Side-chain replacements in a nanobody against a bacterial DUF1844 domain-containing protein

Target, a bacterial DUF1844 domain-containing protein: MEKEEQGQALDVFEHAAQSLDVWAAIAWSKLGLSPDIMDGTIGMDLAQAKAAIDIAAAFAGVLETHLDADDRRRVQGLVRDLRINFVQKSTEGT

Starting nanobody, numbered sequentially along the chain: QVQLVETGGGLVQAGGSLRLSCATSGFIFNLQALGWYRQAPGKERELVASIYVNGNTKYADSVKGRFTISRDNAKNTISLEMNSLKPDDTAVYYCNILFFNVLHRDNWGQGTQVTVSS

Computed backbone of the complex, before any changes:
């Protein structure tokens, strides 16, 4: 039986993946589609949503060659879904 | 690697109390909203309590006034204090990050069984 090893140095891509999840959660909340991670309120701020989506997409780009095929597909789908919802929310306000 | 380890469950009589604990690692705890979920046999997993980064909390109507969620940013843990337990609270209890984790879909821990006898 192998023992679980203690502590390892920071892995940039593991942290980038976790950061992607956080930026996606922020993007969903700024689209008005989920509670804010800070305080749980629901509101929409499209300028903030766009910025969060662009950041998430940048993280996705860095991760692309470091993810397996299933994870890559999920991340690509996430960014696509965020962009679709951004466009929808933007046109509803006009 | 994200890890979530639930402890503190057990068998308790109706009206009793339990305190659940969730040890977390492998993610940036201070930037996450977290929650306690439960799943009774044959039912879907449901969110019962949530805690946001600023400390704000929300509760399902079925547990409001009886359950208290808290977080300890220094220890990277969340807790659920459960009072006035009812047989309907019988379930496996899980902690997790509130928002969808695209890359960490298998985060769920083993959970901790809470059984409330009448």
């Amino acid at each position: 039986m192998e023992k679980e090893e203690q502590g390892q140095a920071l892995d940039v891509f593991e942290h980038a993946a976790q950061s992607l999840d956080v930026w996606a959660a922020i993007a969903w909340s700024k689209l008005g589609l989920s509670p804010d991670i800070m305080d749980g309120t629901i509101g929409m701020d499209l300028a903030q949503a766009k910025a969060a989506i662009d950041i998430a997409a940048a993280f996705a780009g860095v991760l692309e060659t470091h993810l397996d095929a299933d994870d890559r597909r999920r991340v690509q789908g996430l960014v696509r879904d965020l962009r679709i919802n951004f466009v929808q929310k933007s046109t509803e306000g006009t | 690697q994200v890890q979530l380890v639930e402890t503190g469950g057990g068998l308790v009589q109706a009206g009793g109390s339990l305190r659940l604990s969730c040890a977390t690692s492998g993610f940036i705890f201070n930037l996450q909203a977290l929650g306690w979920y439960r799943q009774a046999p044959g039912k879907e997993r449901e969110l019962v309590a949530s805690i946001y980064v600023n400390g704000n909390t929300k509760y399902a109507d079925s547990v409001k006034g009886r359950f208290t969620i808290s977080r300890d940013n220094a220890k990277n843990t969340i807790s659920l204090e459960m009072n006035s337990l009812k047989p309907d609270d019988t379930a496996v209890y899980y902690c997790n990050i509130l928002f969808f984790n695209v890359l960490h879909r298998d985060n769920w821990g083993q959970g901790t069984q809470v059984t409330v006898s009448s």

All structures and binding effects described here are computed predictions, not measurements.

Mutant 1. The nanobody receives arginine in place of Asn101, which grazes target Asp21, and lysine in place of His104, which has no stable contact. The pair is predicted to be neutral, and the starting design remains the parent. Arg101 forms a salt bridge with target Asp21 and Lys104 brushes target Asp71 and Arg74, for no apparent net gain.

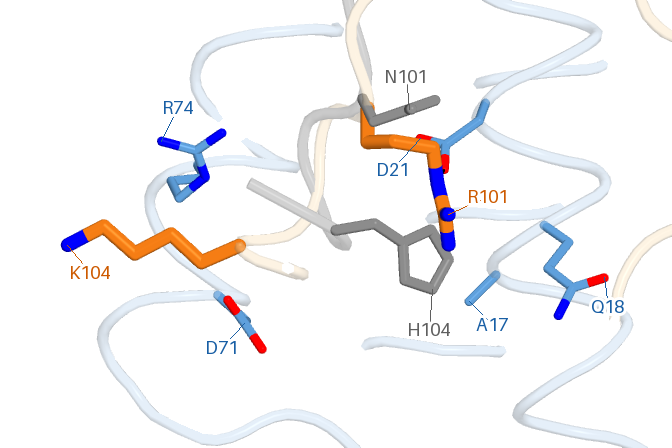
Arginine in place of Asn101 and lysine in place of His104 (old side chains gray, new orange), with target Asp21, Asp71 and Arg74 (blue). Only one of the repeated predictions is pictured each time, with dashes for its possible hydrogen bonds; the discussion ignores those that don't recur across predictions.

Mutant 2. Phenylalanine stands in place of Leu103, which rests on target Ala17, Leu67, Asp71 and Val75, and lysine in place of Arg105, which lies against target Arg74. Predicted binding is essentially unchanged, and the parent is retained. Phe103 keeps leucine's partners and adds target Asp21, while Lys105 still sets a positive charge beside Arg74. Both replacements conserve the local chemistry, which may explain the result.

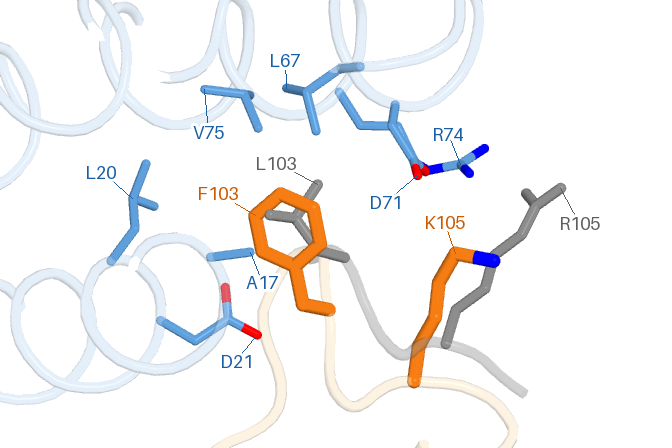
Phenylalanine in place of Leu103 and lysine in place of Arg105, with target Ala17, Asp21, Leu67, Arg74 and Val75.

Mutant 3. Aspartate is introduced in place of Gly26, whose backbone hydrogen-bonds to target Gln18, and serine in place of Tyr52, which covers target loop residues Pro35, Ile37, Asp39 and Gly40. The mutant is strongly disfavored by the calculation and is dropped. It cannot be placed reliably on the target. Losing the aromatic ring or the flexible glycine could be responsible.

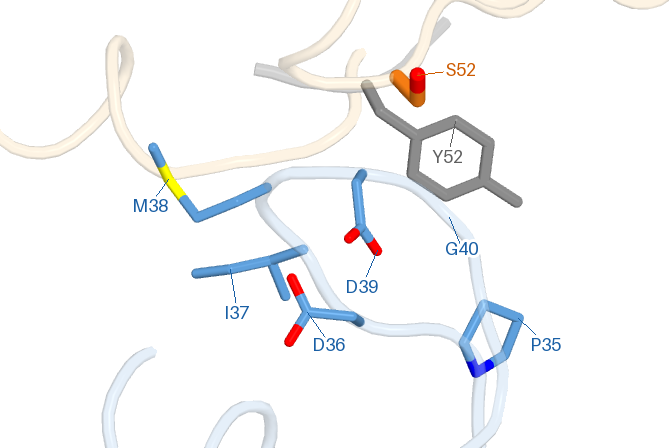
Serine in place of Tyr52, with target Pro35 through Gly40.

Mutant 4. This mutant has histidine in place of Tyr52, on the same target loop, and phenylalanine in place of Asn101, at the edge of target Asp21. Predicted binding is reduced, so the parent stands. Phe101 meets target Ala24 and Ala25, but His52 reaches only target Asp39 and Gly40, and nanobody Lys58 loses its hydrogen bond to Gly40. The smaller ring probably covers too little of the loop.

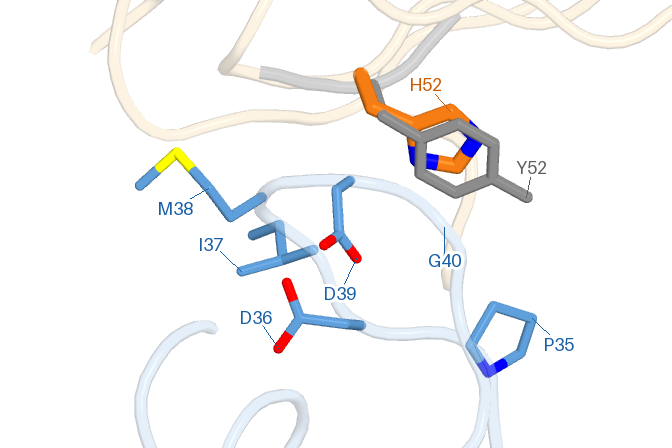
Histidine in place of Tyr52, with target Pro35 through Gly40.

Mutant 5. Arginine appears in place of the loop-covering Tyr52, and glycine in place of Leu103, which contacts target Ala17, Leu67, Asp71 and Val75. The combination is predicted to be severely damaging and is discarded. No dependable model of the complex emerges, plausibly because two separate packing sites are disturbed at once.

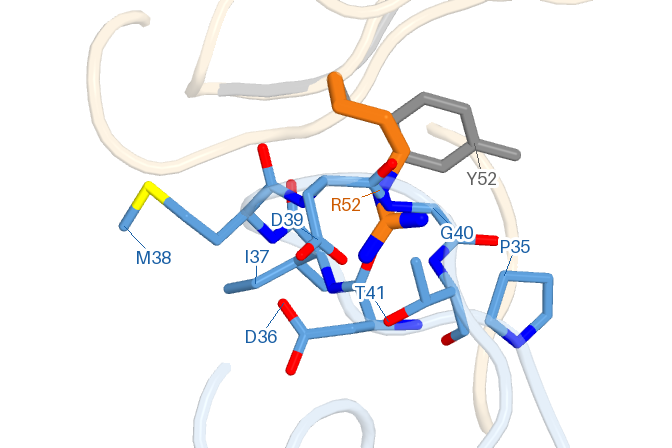
Arginine in place of Tyr52, overlaid on the parent's pose, with target Pro35 through Thr41.

Mutant 6. The replacements are glutamine in place of Leu31, which skims target Val22 and Ile37, and isoleucine in place of Val53, which contacts target Ile37 and Met38 and hydrogen-bonds to their backbone. They are predicted to be beneficial, and this mutant becomes the parent. Both positions keep the same contacts, leaving the gain unexplained, although the larger isoleucine may fit the loop more closely.

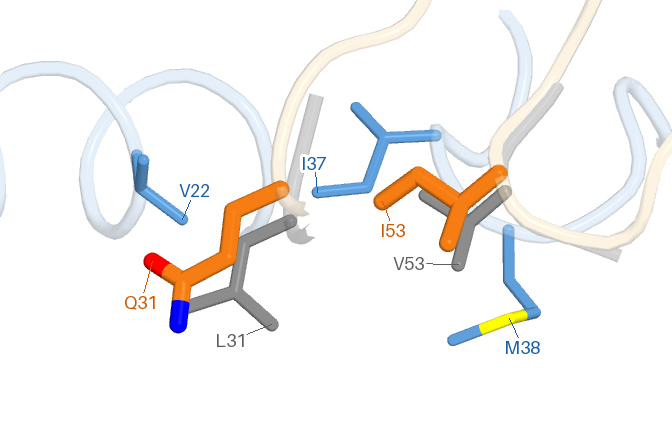
Glutamine in place of Leu31 and isoleucine in place of Val53, with target Val22, Ile37 and Met38.

Mutant 7. Proline is introduced both in place of Ala33, which scarcely reaches target Ile37, and in place of Arg105, beside target Arg74. Predicted binding is improved, and both prolines are carried forward. Pro33 sits against Ile37, and Pro105 keeps the Arg74 contact without a like charge. Nanobody Ile28 gains target Ser19, while nanobody Gln31 and Gln32 settle on target Val22. Closer packing and reduced repulsion may both contribute.

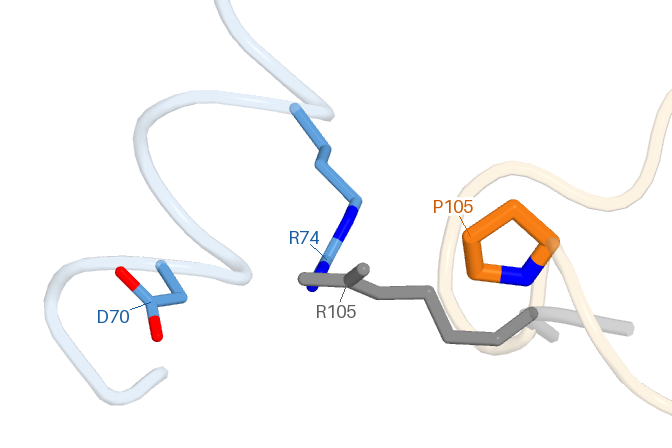
Proline in place of Arg105, with target Asp70 and Arg74.

Mutant 8. Valine stands in place of Phe99, which lies on target Ser34, Pro35 and Ile37, and glutamine in place of Pro105, which touches target Arg74. The pair is predicted to be deleterious and is not kept. Val99 contacts only target Ala25, Gln105 finds no lasting partner, and nanobody Ile28 and Gln31 lose some packing. Valine is probably too short to reach the target loop.

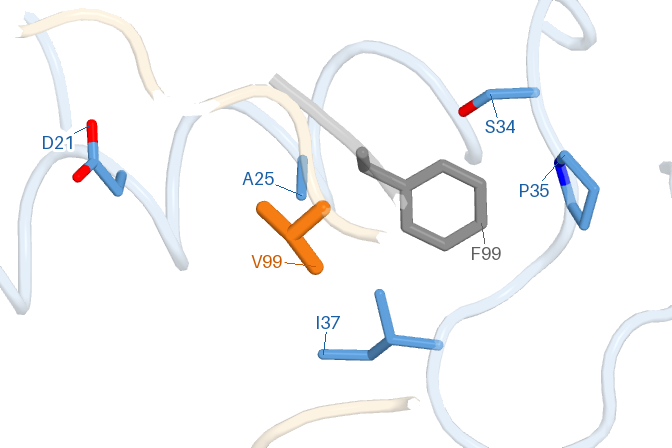
Valine in place of Phe99, with target Ala25, Ser34, Pro35 and Ile37.

Mutant 9. This mutant has proline in place of Phe100, which grazes target Asp21 and Trp28, and serine in place of Asn101, also marginal at Asp21. It is favored by the calculation and becomes the parent. Ser101 hydrogen-bonds to Asp21, Pro100 has no persistent contact, and nanobody Leu103 leaves target Ala17. The short hydroxyl side chain seems well placed for the carboxylate, and proline may stiffen CDR3.

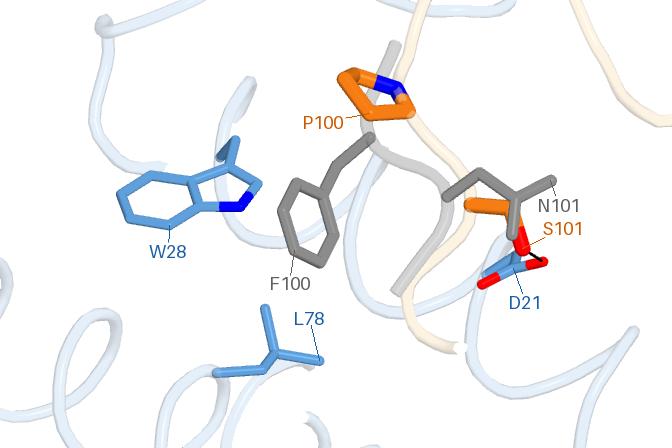
Proline in place of Phe100 and serine in place of Asn101, with target Asp21, Trp28 and Leu78.

Mutant 10. Tyrosine appears in place of Phe27, which brushes target Gln18, and asparagine in place of Ser101, the hydrogen-bond partner of target Asp21. Predicted binding is greatly reduced, and the parent is retained. Tyr27 gains target His15 and a hydrogen bond to Gln18, but Asn101 hardly engages Asp21, and nanobody Ile28 and Gln31 lose some packing. These losses apparently outweigh the gains.

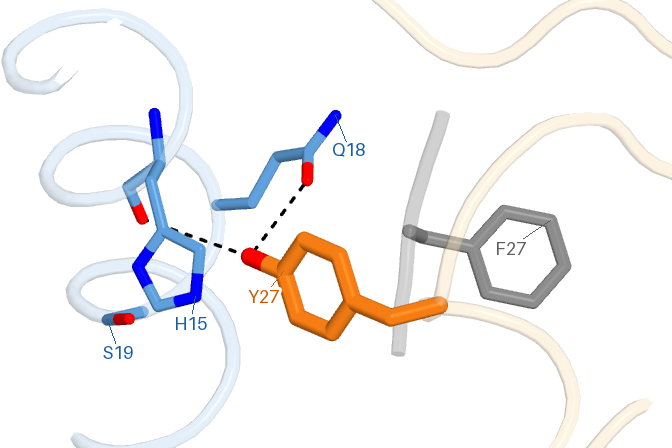
Tyrosine in place of Phe27, with the parent overlaid on the mutant's pose, beside target His15, Gln18 and Ser19.

Mutant 11. The nanobody receives phenylalanine in place of Gly26, whose backbone bonds to target Gln18, and isoleucine in place of Phe99, which spans target Ala25, Ser34, Pro35 and Ile37. The pair is predicted to be damaging and is dropped. Phe26 loses the hydrogen bond, and Ile99 keeps only Ala25. As with valine, hydrophobicity without the ring's reach appears insufficient at position 99.

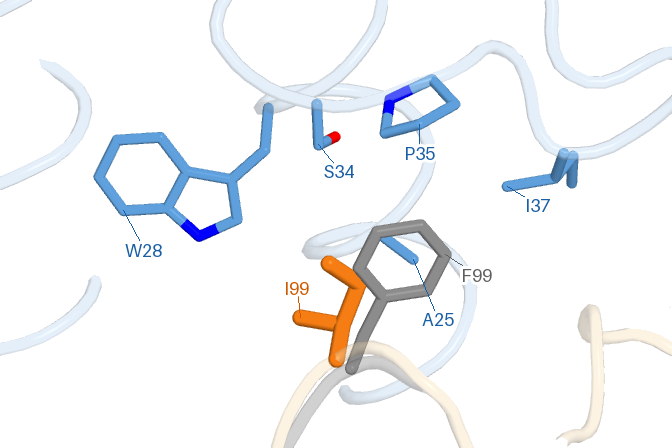
Isoleucine in place of Phe99, with target Ala25, Ser34, Pro35 and Ile37.

Mutant 12. Tryptophan stands in place of Asn54, which contacts target Met38 and Asp39, and histidine in place of Asn56, which hydrogen-bonds to the Asp39 backbone. The mutant is predicted to be strongly deleterious and is discarded. Trp54 keeps a backbone bond with Met38 but loses Asp39, while His56 touches Asp39 without the hydrogen bond. This stretch of the target may suit compact amides better than rings.

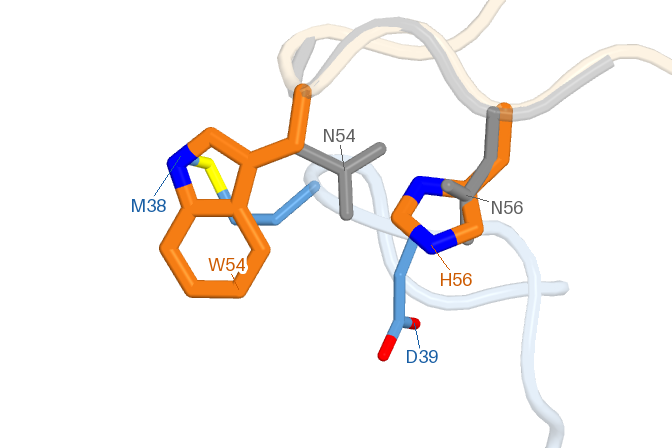
Tryptophan in place of Asn54 and histidine in place of Asn56, with target Met38 and Asp39.

Mutant 13. The replacements are phenylalanine in place of Ser101, which bonds to target Asp21, and arginine in place of Pro105, which rests on target Arg74. They are heavily disfavored by the calculation, so the parent stands. Phe101 lies against Asp21 with no hydroxyl to offer, and Arg105 restores the like charge near Arg74. Either could be costly, as could the withdrawal of nanobody Ile28 and Gln32 from target Val22.

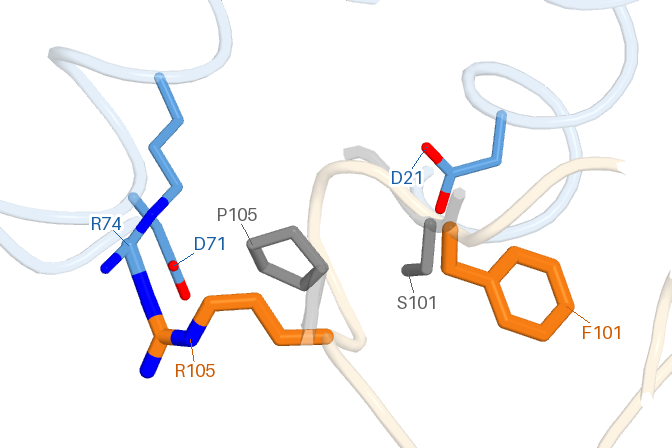
Phenylalanine in place of Ser101 and arginine in place of Pro105, with target Asp21, Asp71 and Arg74.

Mutant 14. Glutamate is introduced in place of Pro33, which sits on target Ile37, and alanine in place of Ser101, the partner of target Asp21. Predicted binding is sharply reduced, and neither is kept. Glu33 brings a charge against nonpolar Ile37, Ala101 loses the hydrogen bond, and nanobody Ile28 and Gln32 again leave target Val22. Each is a plausible cause.

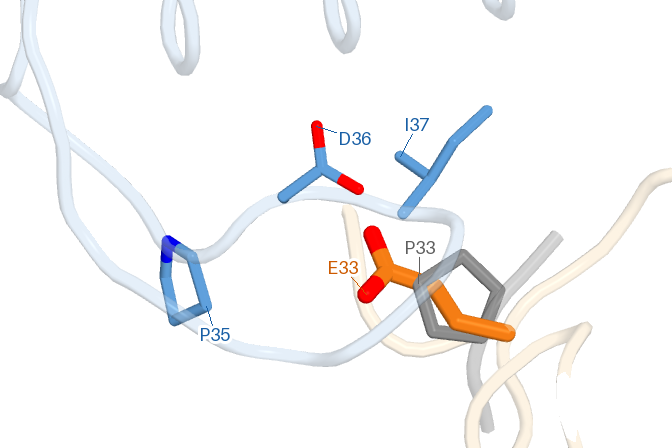
Glutamate in place of Pro33, with target Pro35, Asp36 and Ile37.

Mutant 15. Histidine appears in place of Asn56, which bonds to the target Asp39 backbone, and threonine in place of Val102, which lies against target Arg74, Val75 and Leu78. The pair is predicted to be deleterious and is dropped. Thr102 keeps valine's contacts and adds a hydrogen bond to target Asp21, while His56 loses the bond to Asp39. That loss, or a hydroxyl in largely nonpolar surroundings, may be responsible.

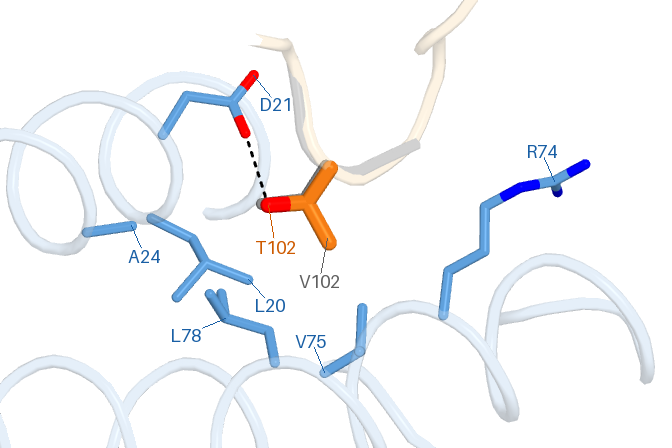
Threonine in place of Val102, with target Asp21, Arg74, Val75 and Leu78.

Mutant 16. This mutant has glutamine in place of Phe27, which skims target Gln18, and isoleucine in place of Asn56, the partner of target Asp39. It is disfavored by the calculation, and the parent is retained. Gln27 makes no stable contact, and Ile56 touches Asp39 without a hydrogen bond. As with histidine, the missing bond is a likely contributor.

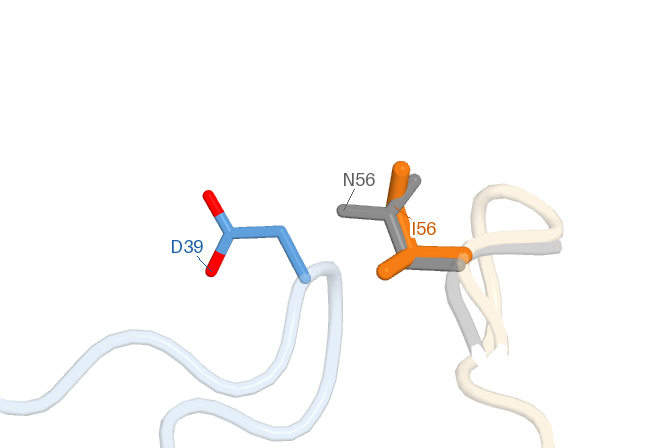
Isoleucine in place of Asn56, with target Asp39.

The best design is mutant 9, whose predicted binding is greatly improved over the start. It carries the new residues Gln31, Pro33, Ile53, Pro100, Ser101 and Pro105, and its interface is modelled with confidence.

Final nanobody: QVQLVETGGGLVQAGGSLRLSCATSGFIFNQQPLGWYRQAPGKERELVASIYINGNTKYADSVKGRFTISRDNAKNTISLEMNSLKPDDTAVYYCNILFPSVLHPDNWGQGTQVTVSS

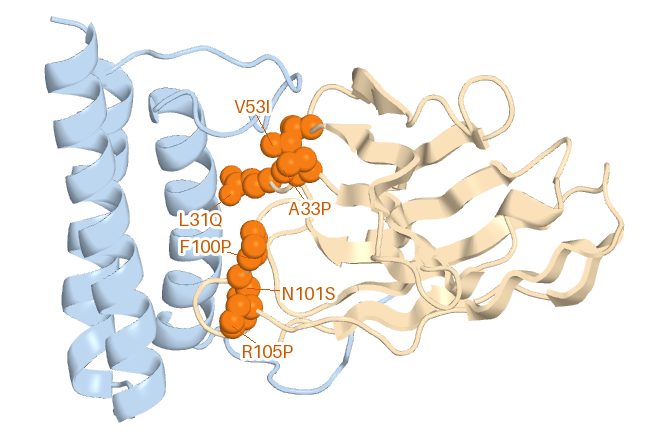
The final complex, with the target pale blue, the nanobody pale orange and side chains that differ from the start as orange spheres.

Because all replacements come in pairs, preferences at single positions are inferences. Against the target loop from Ser34 to Gly40, the predictions favor large aromatic rings at nanobody positions 52 and 99, nonpolar proline and isoleucine at 33 and 53, and asparagines at 54 and 56, preserving hydrogen bonds to the loop backbone. Against the target helices, they favor serine at 101 bonded to target Asp21, proline before it, hydrophobic residues at 102 and 103 around target Val75, and proline at 105 beside target Arg74. They also favor keeping nanobody Gly26 on target Gln18, and Ile28, Gln31 and Gln32 on target Val22.

The predictions disfavor smaller side chains at 52 and 99, rings at 54 and 56, a negative charge at 33, a positive charge at 105, and loss of the Ser101 hydroxyl. An added salt bridge or hydrogen bond does not guarantee better predicted binding, particularly when an established contact is lost alongside it.